Side-chain changes in a minibinder against a response regulator

The site on this response regulator from Alphaproteobacteria poses a mixed chemical problem: a binder must cover exposed hydrophobic side chains while accommodating acidic residues beside them and basic residues nearby. All structures and binding effects described here come from computation, and none was measured.

Target sequence: MPDEPPLVLVVEDDPFIALDEEALLRAHGWRVLGPAHTVADALALLDQQTPDLALLDVEVGTELVTPVAAALHDQGVPFVLCSSRPPSKVAPLAGAPLVGKPFRRRLLLQELERACPRARSR

Starting 67-residue binder: MSLEALAERLMEEIKRELAAELGEDVDEDVAEYYAMKRFARRLEENGINPFENPREFYELFRKVLGQ

Co-folded model of the target and the binder:
Amino acid sequence: MPDEPPLVLVVEDDPFIALDEEALLRAHGWRVLGPAHTVADALALLDQQTPDLALLDVEVGTELVTPVAAALHDQGVPFVLCSSRPPSKVAPLAGAPLVGKPFRRRLLLQELERACPRARSR
Amino acid sequence: MSLEALAERLMEEIKRELAAELGEDVDEDVAEYYAMKRFARRLEENGINPFENPREFYELFRKVLGQ
Repeated sequence: MPDEPPLVLVVEDDPFIALDEEALLRAHGWRVLGPAHTVADALALLDQQTPDLALLDVEVGTELVTPVAAALHDQGVPFVLCSSRPPSKVAPLAGAPLVGKPFRRRLLLQELERACPRARSR
Repeated sequence: MSLEALAERLMEEIKRELAAELGEDVDEDVAEYYAMKRFARRLEENGINPFENPREFYELFRKVLGQ
């Protein structure tokens, strides 16, 4: 399966931001798992399919994305965090890189490519 | 007023507000982020719930943002 484009799990509770992120990733040639708008939905997706990487909003509604990050870490799946909160207010999650919102699209894609070496081969 | 005419007016107002608040040299991705958040809020203020049909909202936003 190394010839397939990367599959990216997107977890984002704001449905408009989620659609914008999905459009960006698909235009970049990647596939999208989700978007999931809740922690529960994200975990259900992970029970059925393992992504190559993930883009996680640190806060999903009133929840922290921590259970999703833990599941991804246990599966060896890299992820990038995004947040509108200052970096000093974001709990570390397995040393994952953090991209601030509002993000620049080019920089977000660069962080995702750095997190997943498979994505950079193309 | 049609939805498209309202959306066009709201977007013009939002763009003027953001230019005044953020400056005209602000990164386009950053400006679009704030414009999207304000557009959703302005539709709600006008009695249009964008969360009922998020894809339709997103398509409308992209249409009036670029055209």

The target presents Pro15, Phe16, Ile17 and Leu19 between Asp14 and Asp20, together with a second stretch running from Lys101 to Arg105. The binder meets them with helices 2 and 3 and adjoining loops. Each mutant is made from, and compared with, the best design so far.

D29W, in helix 2, is predicted to destabilize the complex greatly. The binder's Asp29 forms a salt bridge with the target's Arg105 and a hydrogen bond to its backbone. Tryptophan lies against the target's Pro102, Phe103 and Arg104 instead, and the binder's Glu32 also loses its bridge to Arg105. Added nonpolar contact apparently cannot replace this charge pairing.

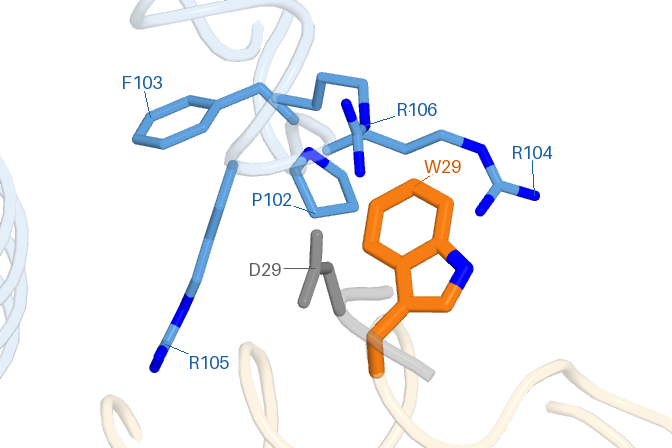
D29W with target residues Pro102 to Arg106; in the close-ups, the old side chain is gray, the new one orange and the target blue. Here and below, any dashes link polar atoms that lie close in one sampled model; some don't hold up in repeat predictions, and the text doesn't count them.

With P54A, in helix 3, predicted binding is improved. Proline rests on the target's Pro15, whereas alanine only grazes Pro15, Phe16 and Leu19. The contacts do not explain the gain, although alanine may suit the local backbone better. The change is carried forward.

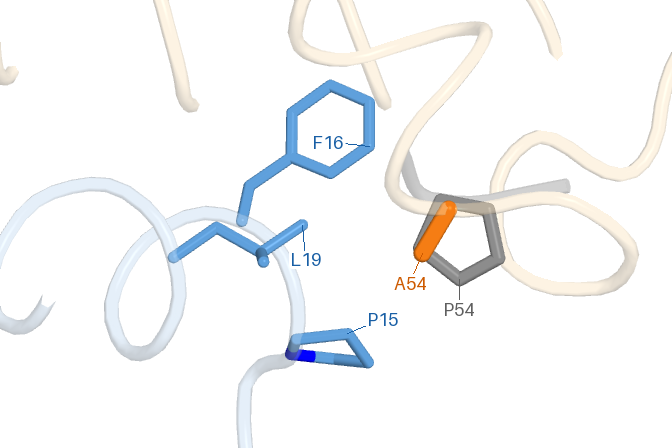
P54A with the target's Pro15, Phe16 and Leu19.

Combining D27T, E32R and Y58I makes predicted affinity fall sharply. Thr27, in a binder loop, gives up the aspartate's salt bridge to the target's Arg104. Arg32 pairs with the target's Asp20 but puts positive charge beside Arg105, the former partner of glutamate. Ile58 keeps contact with the target's Phe16 and Leu19 but not Asp20. The loss cannot be assigned to any one change.

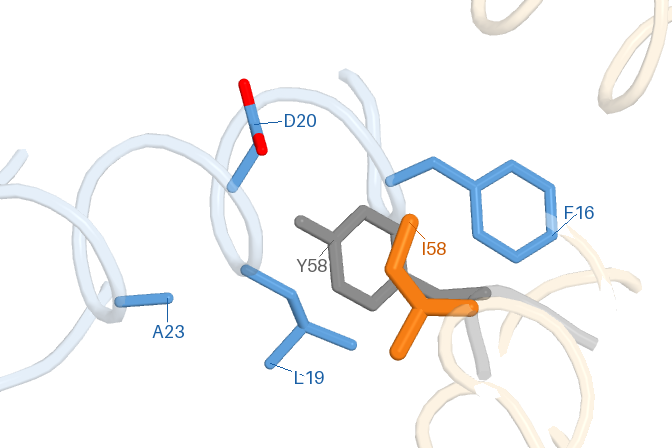
Y58I with the target's Phe16, Leu19, Asp20 and Ala23.

Y58F, in helix 3, leaves predicted binding essentially unchanged. Phenylalanine still covers the target's Phe16, Leu19 and Asp20, but the tyrosine's hydrogen bond to Asp20 disappears, as does a salt bridge from the binder's Arg62 to that residue. The hydroxyl therefore seems dispensable. Tyr58 stays.

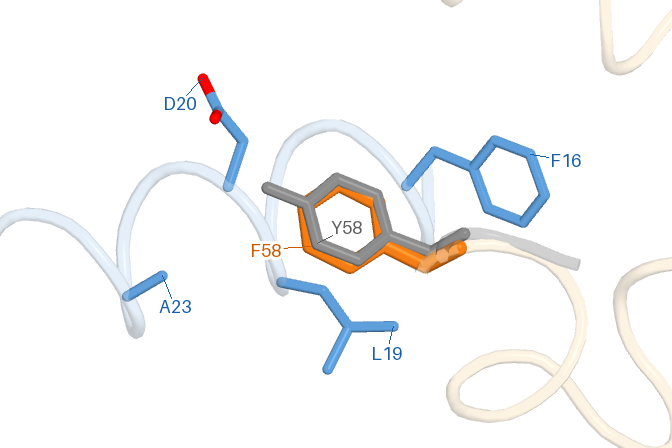
Y58F beside the target's Phe16, Leu19, Asp20 and Ala23.

The helix 2 mutant F39Y is about level by the score. Phenylalanine makes only marginal contact with the target's Phe16, and tyrosine packs against it more fully without evident benefit. The change is not kept.

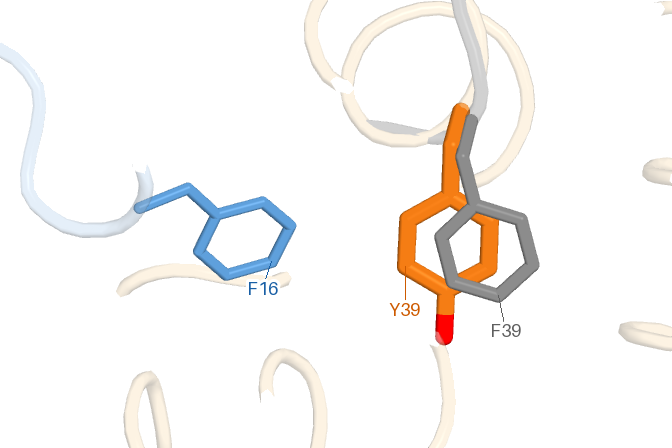
F39Y with the target's Phe16.

Predicted affinity holds roughly steady with F51E, in the loop before helix 3. Phenylalanine contacts the target's Pro15 and Phe16, and glutamate retains only Pro15. This position seems not to require a ring, but Phe51 remains.

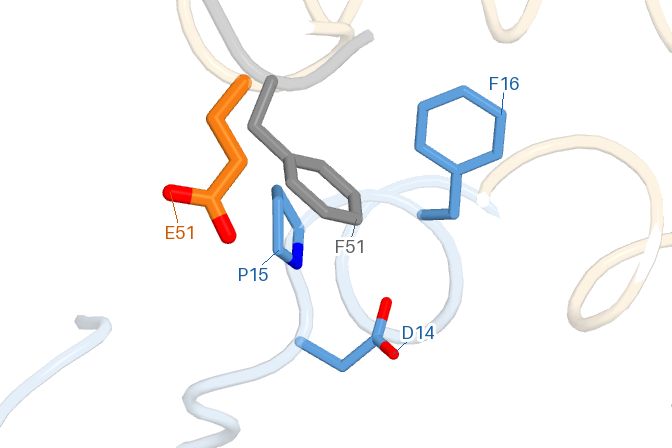
F51E with the target's Asp14, Pro15 and Phe16.

A40L, in helix 2, is predicted neither to stabilize nor to destabilize the complex appreciably. Leucine meets the target's Phe16 as alanine does, while the binder's Met36 and Arg62 lose contact with the target's Asp20. Extra hydrophobic bulk brings no net gain and is not adopted.

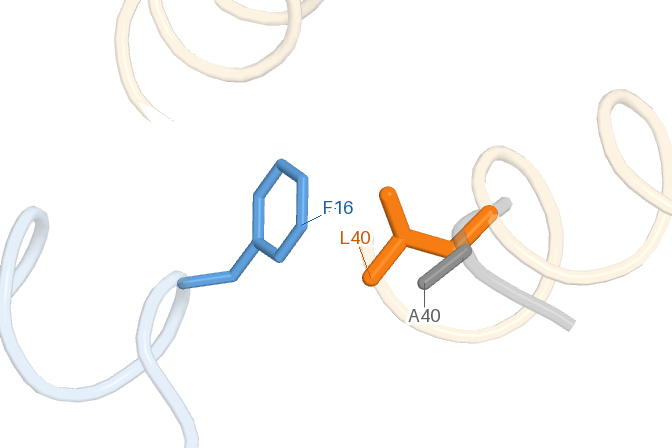
A40L with the target's Phe16.

For Y34L, also in helix 2, predicted binding is about the same. Both side chains rest on the target's Pro102, and the binder's Tyr33 now also reaches the target's Phe103. An aliphatic group appears sufficient here, though Tyr34 is retained.

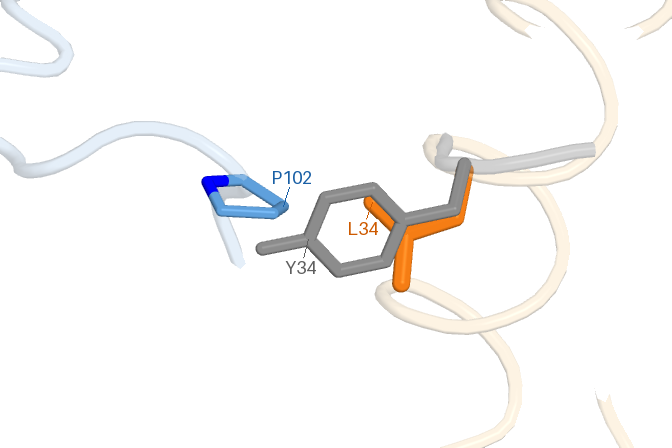
Y34L with the target's Pro102.

The adjacent change Y33D is far inferior by the score. The binder's Tyr33 spans the target's Ile17 and Pro102, linking the two parts of the site. With aspartate, no reliable binding arrangement is obtained, so its contacts cannot be described. A short, charged side chain is probably a poor cover for these nonpolar residues.

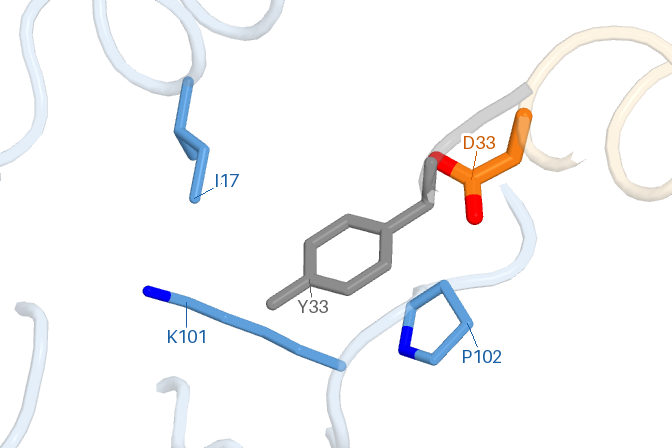
Y33D with the target's Ile17, Lys101 and Pro102.

Y58M strongly reduces predicted binding. Methionine reaches the target's Phe16 and Leu19 but loses both the packing and the hydrogen bond at Asp20, which now has the binder's like-charged Glu32 nearby. Since phenylalanine is tolerated, the missing ring is a likelier cause than the missing hydroxyl.

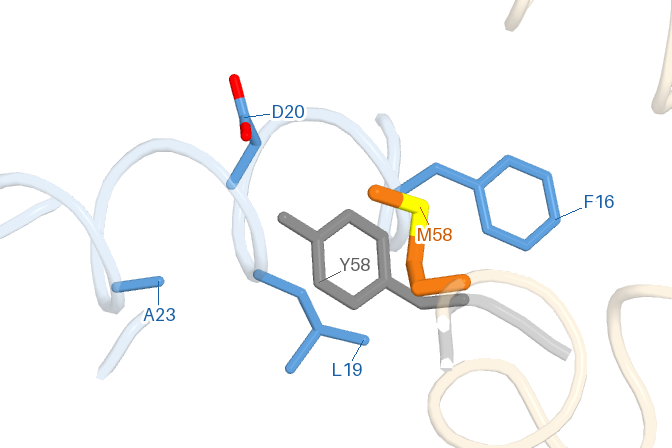
Y58M with the target's Phe16, Leu19, Asp20 and Ala23.

Predicted affinity also falls steeply with Y58H. Histidine touches the same target residues as tyrosine and makes a hydrogen bond to the backbone of Asp20, so the contacts alone do not account for the result. Its smaller, more polar ring may cover Phe16 and Leu19 less effectively.

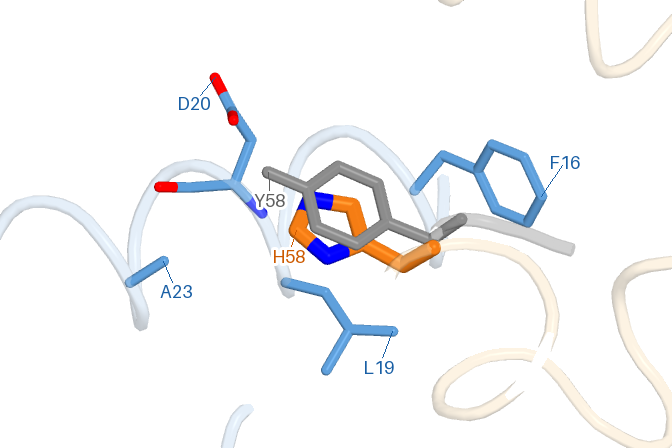
Y58H and the target's Phe16, Leu19, Asp20 and Ala23.

Y58L is predicted to destabilize the complex severely. The tyrosine's contacts with the target's Phe16, Leu19 and Asp20 give way to a model too uncertain to interpret. Taken together, the variants suggest that binder position 58 needs a flat, six-membered ring, and that hydrophobicity is not enough.

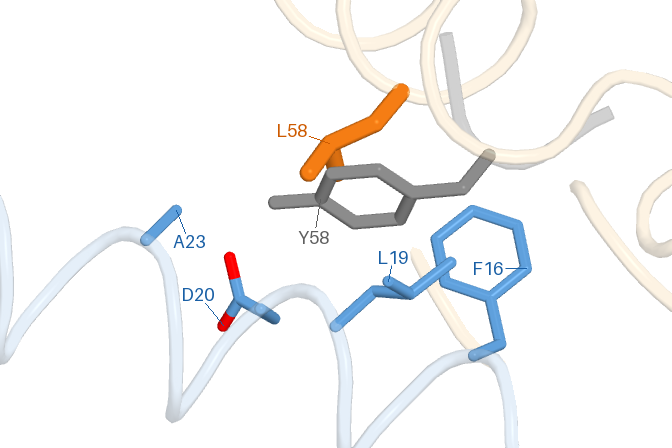
Y58L shown with the target's Phe16, Leu19, Asp20 and Ala23.

F57L, one position earlier in helix 3, has little effect on predicted binding. Leucine preserves the contact with the target's Phe16. The binder's Phe39 and Leu43 also close on that ring, while its Phe51 shifts from Phe16 to the target's His37. Aromaticity appears optional here, and the best design so far stands.

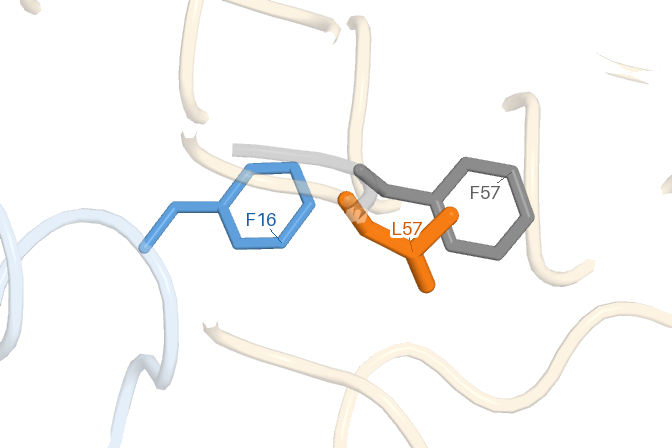
F57L with the target's Phe16.

A40T is predicted to stabilize the complex. Threonine keeps the alanine's contact with the target's Phe16 and adds packing and a hydrogen bond to the target's Asp14. Elsewhere, contacts around Phe16 rearrange, and the binder's Lys37 and Arg62 lose their salt bridges. Because leucine gives no gain here, the benefit plausibly comes from a compact side chain with a hydroxyl for the carboxylate and a methyl for the ring. Thr40 joins Ala54 in the best design so far.

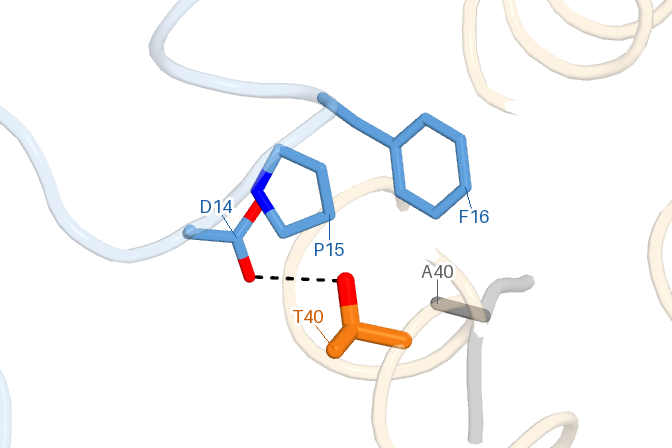
A40T with the target's Asp14, Pro15 and Phe16.

The mutant carrying M36W, L43M and A54E is markedly inferior by the score. Beforehand, the binder's Met36 lies against the target's Phe16, Ile17 and Asp20, Leu43 meets Phe16, and Ala54 sits at the edge of the same patch. Afterwards, the binder cannot be placed with confidence. Crowding by tryptophan or charge near nonpolar surface could be responsible, but the changes are not separated.

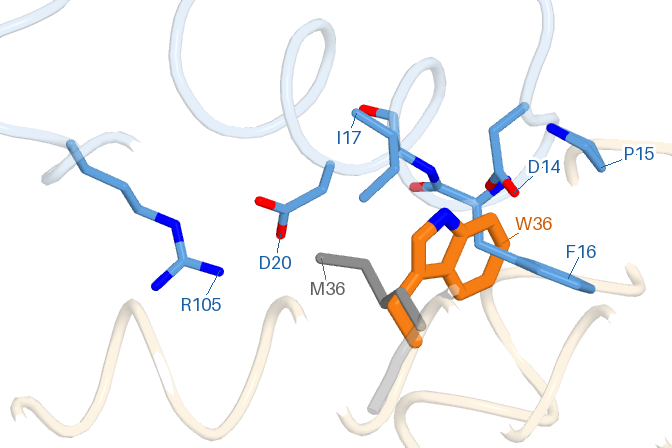
M36W, with the mutant overlaid on the earlier design's pose, beside the target's Asp14 to Ile17, Asp20 and Arg105.

With E32Y, in helix 2, predicted binding is greatly reduced. Tyrosine exchanges the glutamate's salt bridge to the target's Arg105 for packing and a hydrogen bond at the target's Asp20. The binder's Asp29 also loses its bridge to Arg105, and Thr40 its hydrogen bond to the target's Asp14. As with the mutant containing Arg32, the result is consistent with a need for negative charge here.

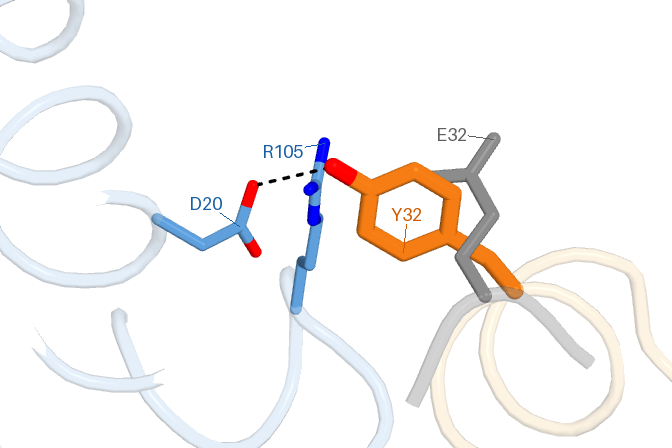
E32Y with the target's Asp20 and Arg105.

When D25G, F39N and F57L are made together, predicted affinity rises. Binder loop position 25 has no stable target contact before or after, and Asn39 and Leu57 both meet the target's Phe16, as the phenylalanines do. The binder's Tyr33 gains contact with the target's Phe103, Tyr58 with Phe16, and Lys37 bridges to Asp14 again, while Met36 releases Ile17 and Asp20. Smaller side chains may let the helices settle differently, but no single change can be credited, and F57L alone is neutral in an earlier background. All three are kept.

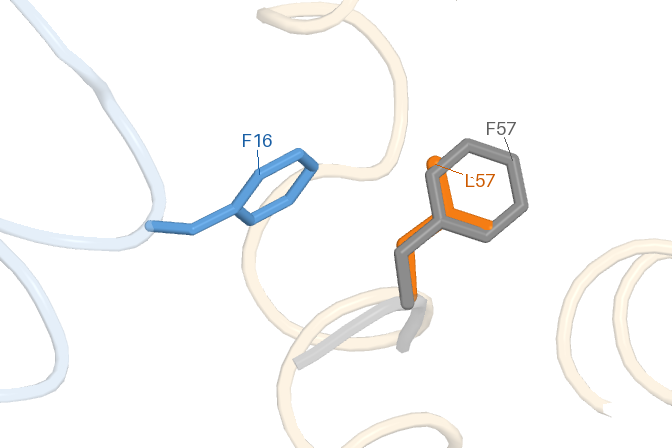
F57L beside the target's Phe16.

This mutant is the best overall. It carries D25G, F39N, A40T, P54A and F57L, has a confidently modelled interface, and is far superior to the starting design by the score.

Final sequence: MSLEALAERLMEEIKRELAAELGEGVDEDVAEYYAMKRNTRRLEENGINPFENARELYELFRKVLGQ

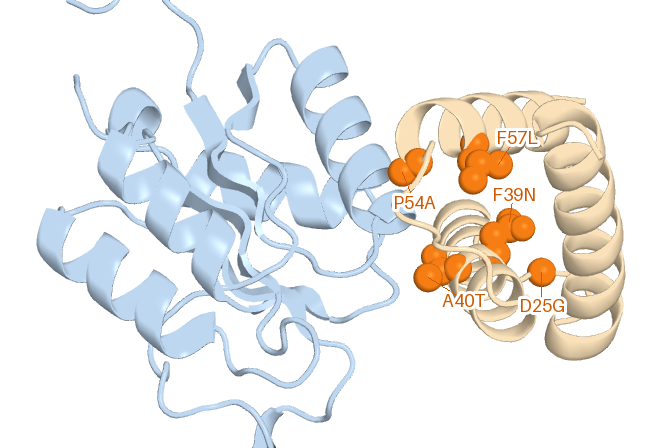
The final complex, with the target pale blue, the binder pale orange and side chains that differ from the start as orange spheres.

The predictions favor a binder that surrounds the target's Phe16 and pairs acidic residues with its arginines. Binder position 58 needs tyrosine or phenylalanine over Phe16, Leu19 and Asp20, and Tyr33 should be kept across the target's Ile17 and Pro102. Asp29 and Glu32 face the target's Arg105, supported by Asp27 at Arg104, which is not tested alone. Threonine is preferred at binder position 40, between the target's Asp14 and Phe16, and alanine over proline at 54. Positions 34, 39, 51 and 57 tolerate the non-aromatic replacements tried. The changes to avoid are an aliphatic residue or histidine at 58, aspartate at 33, trading the acids at 29 or 32 for aromatic bulk, and the combination of M36W, L43M and A54E.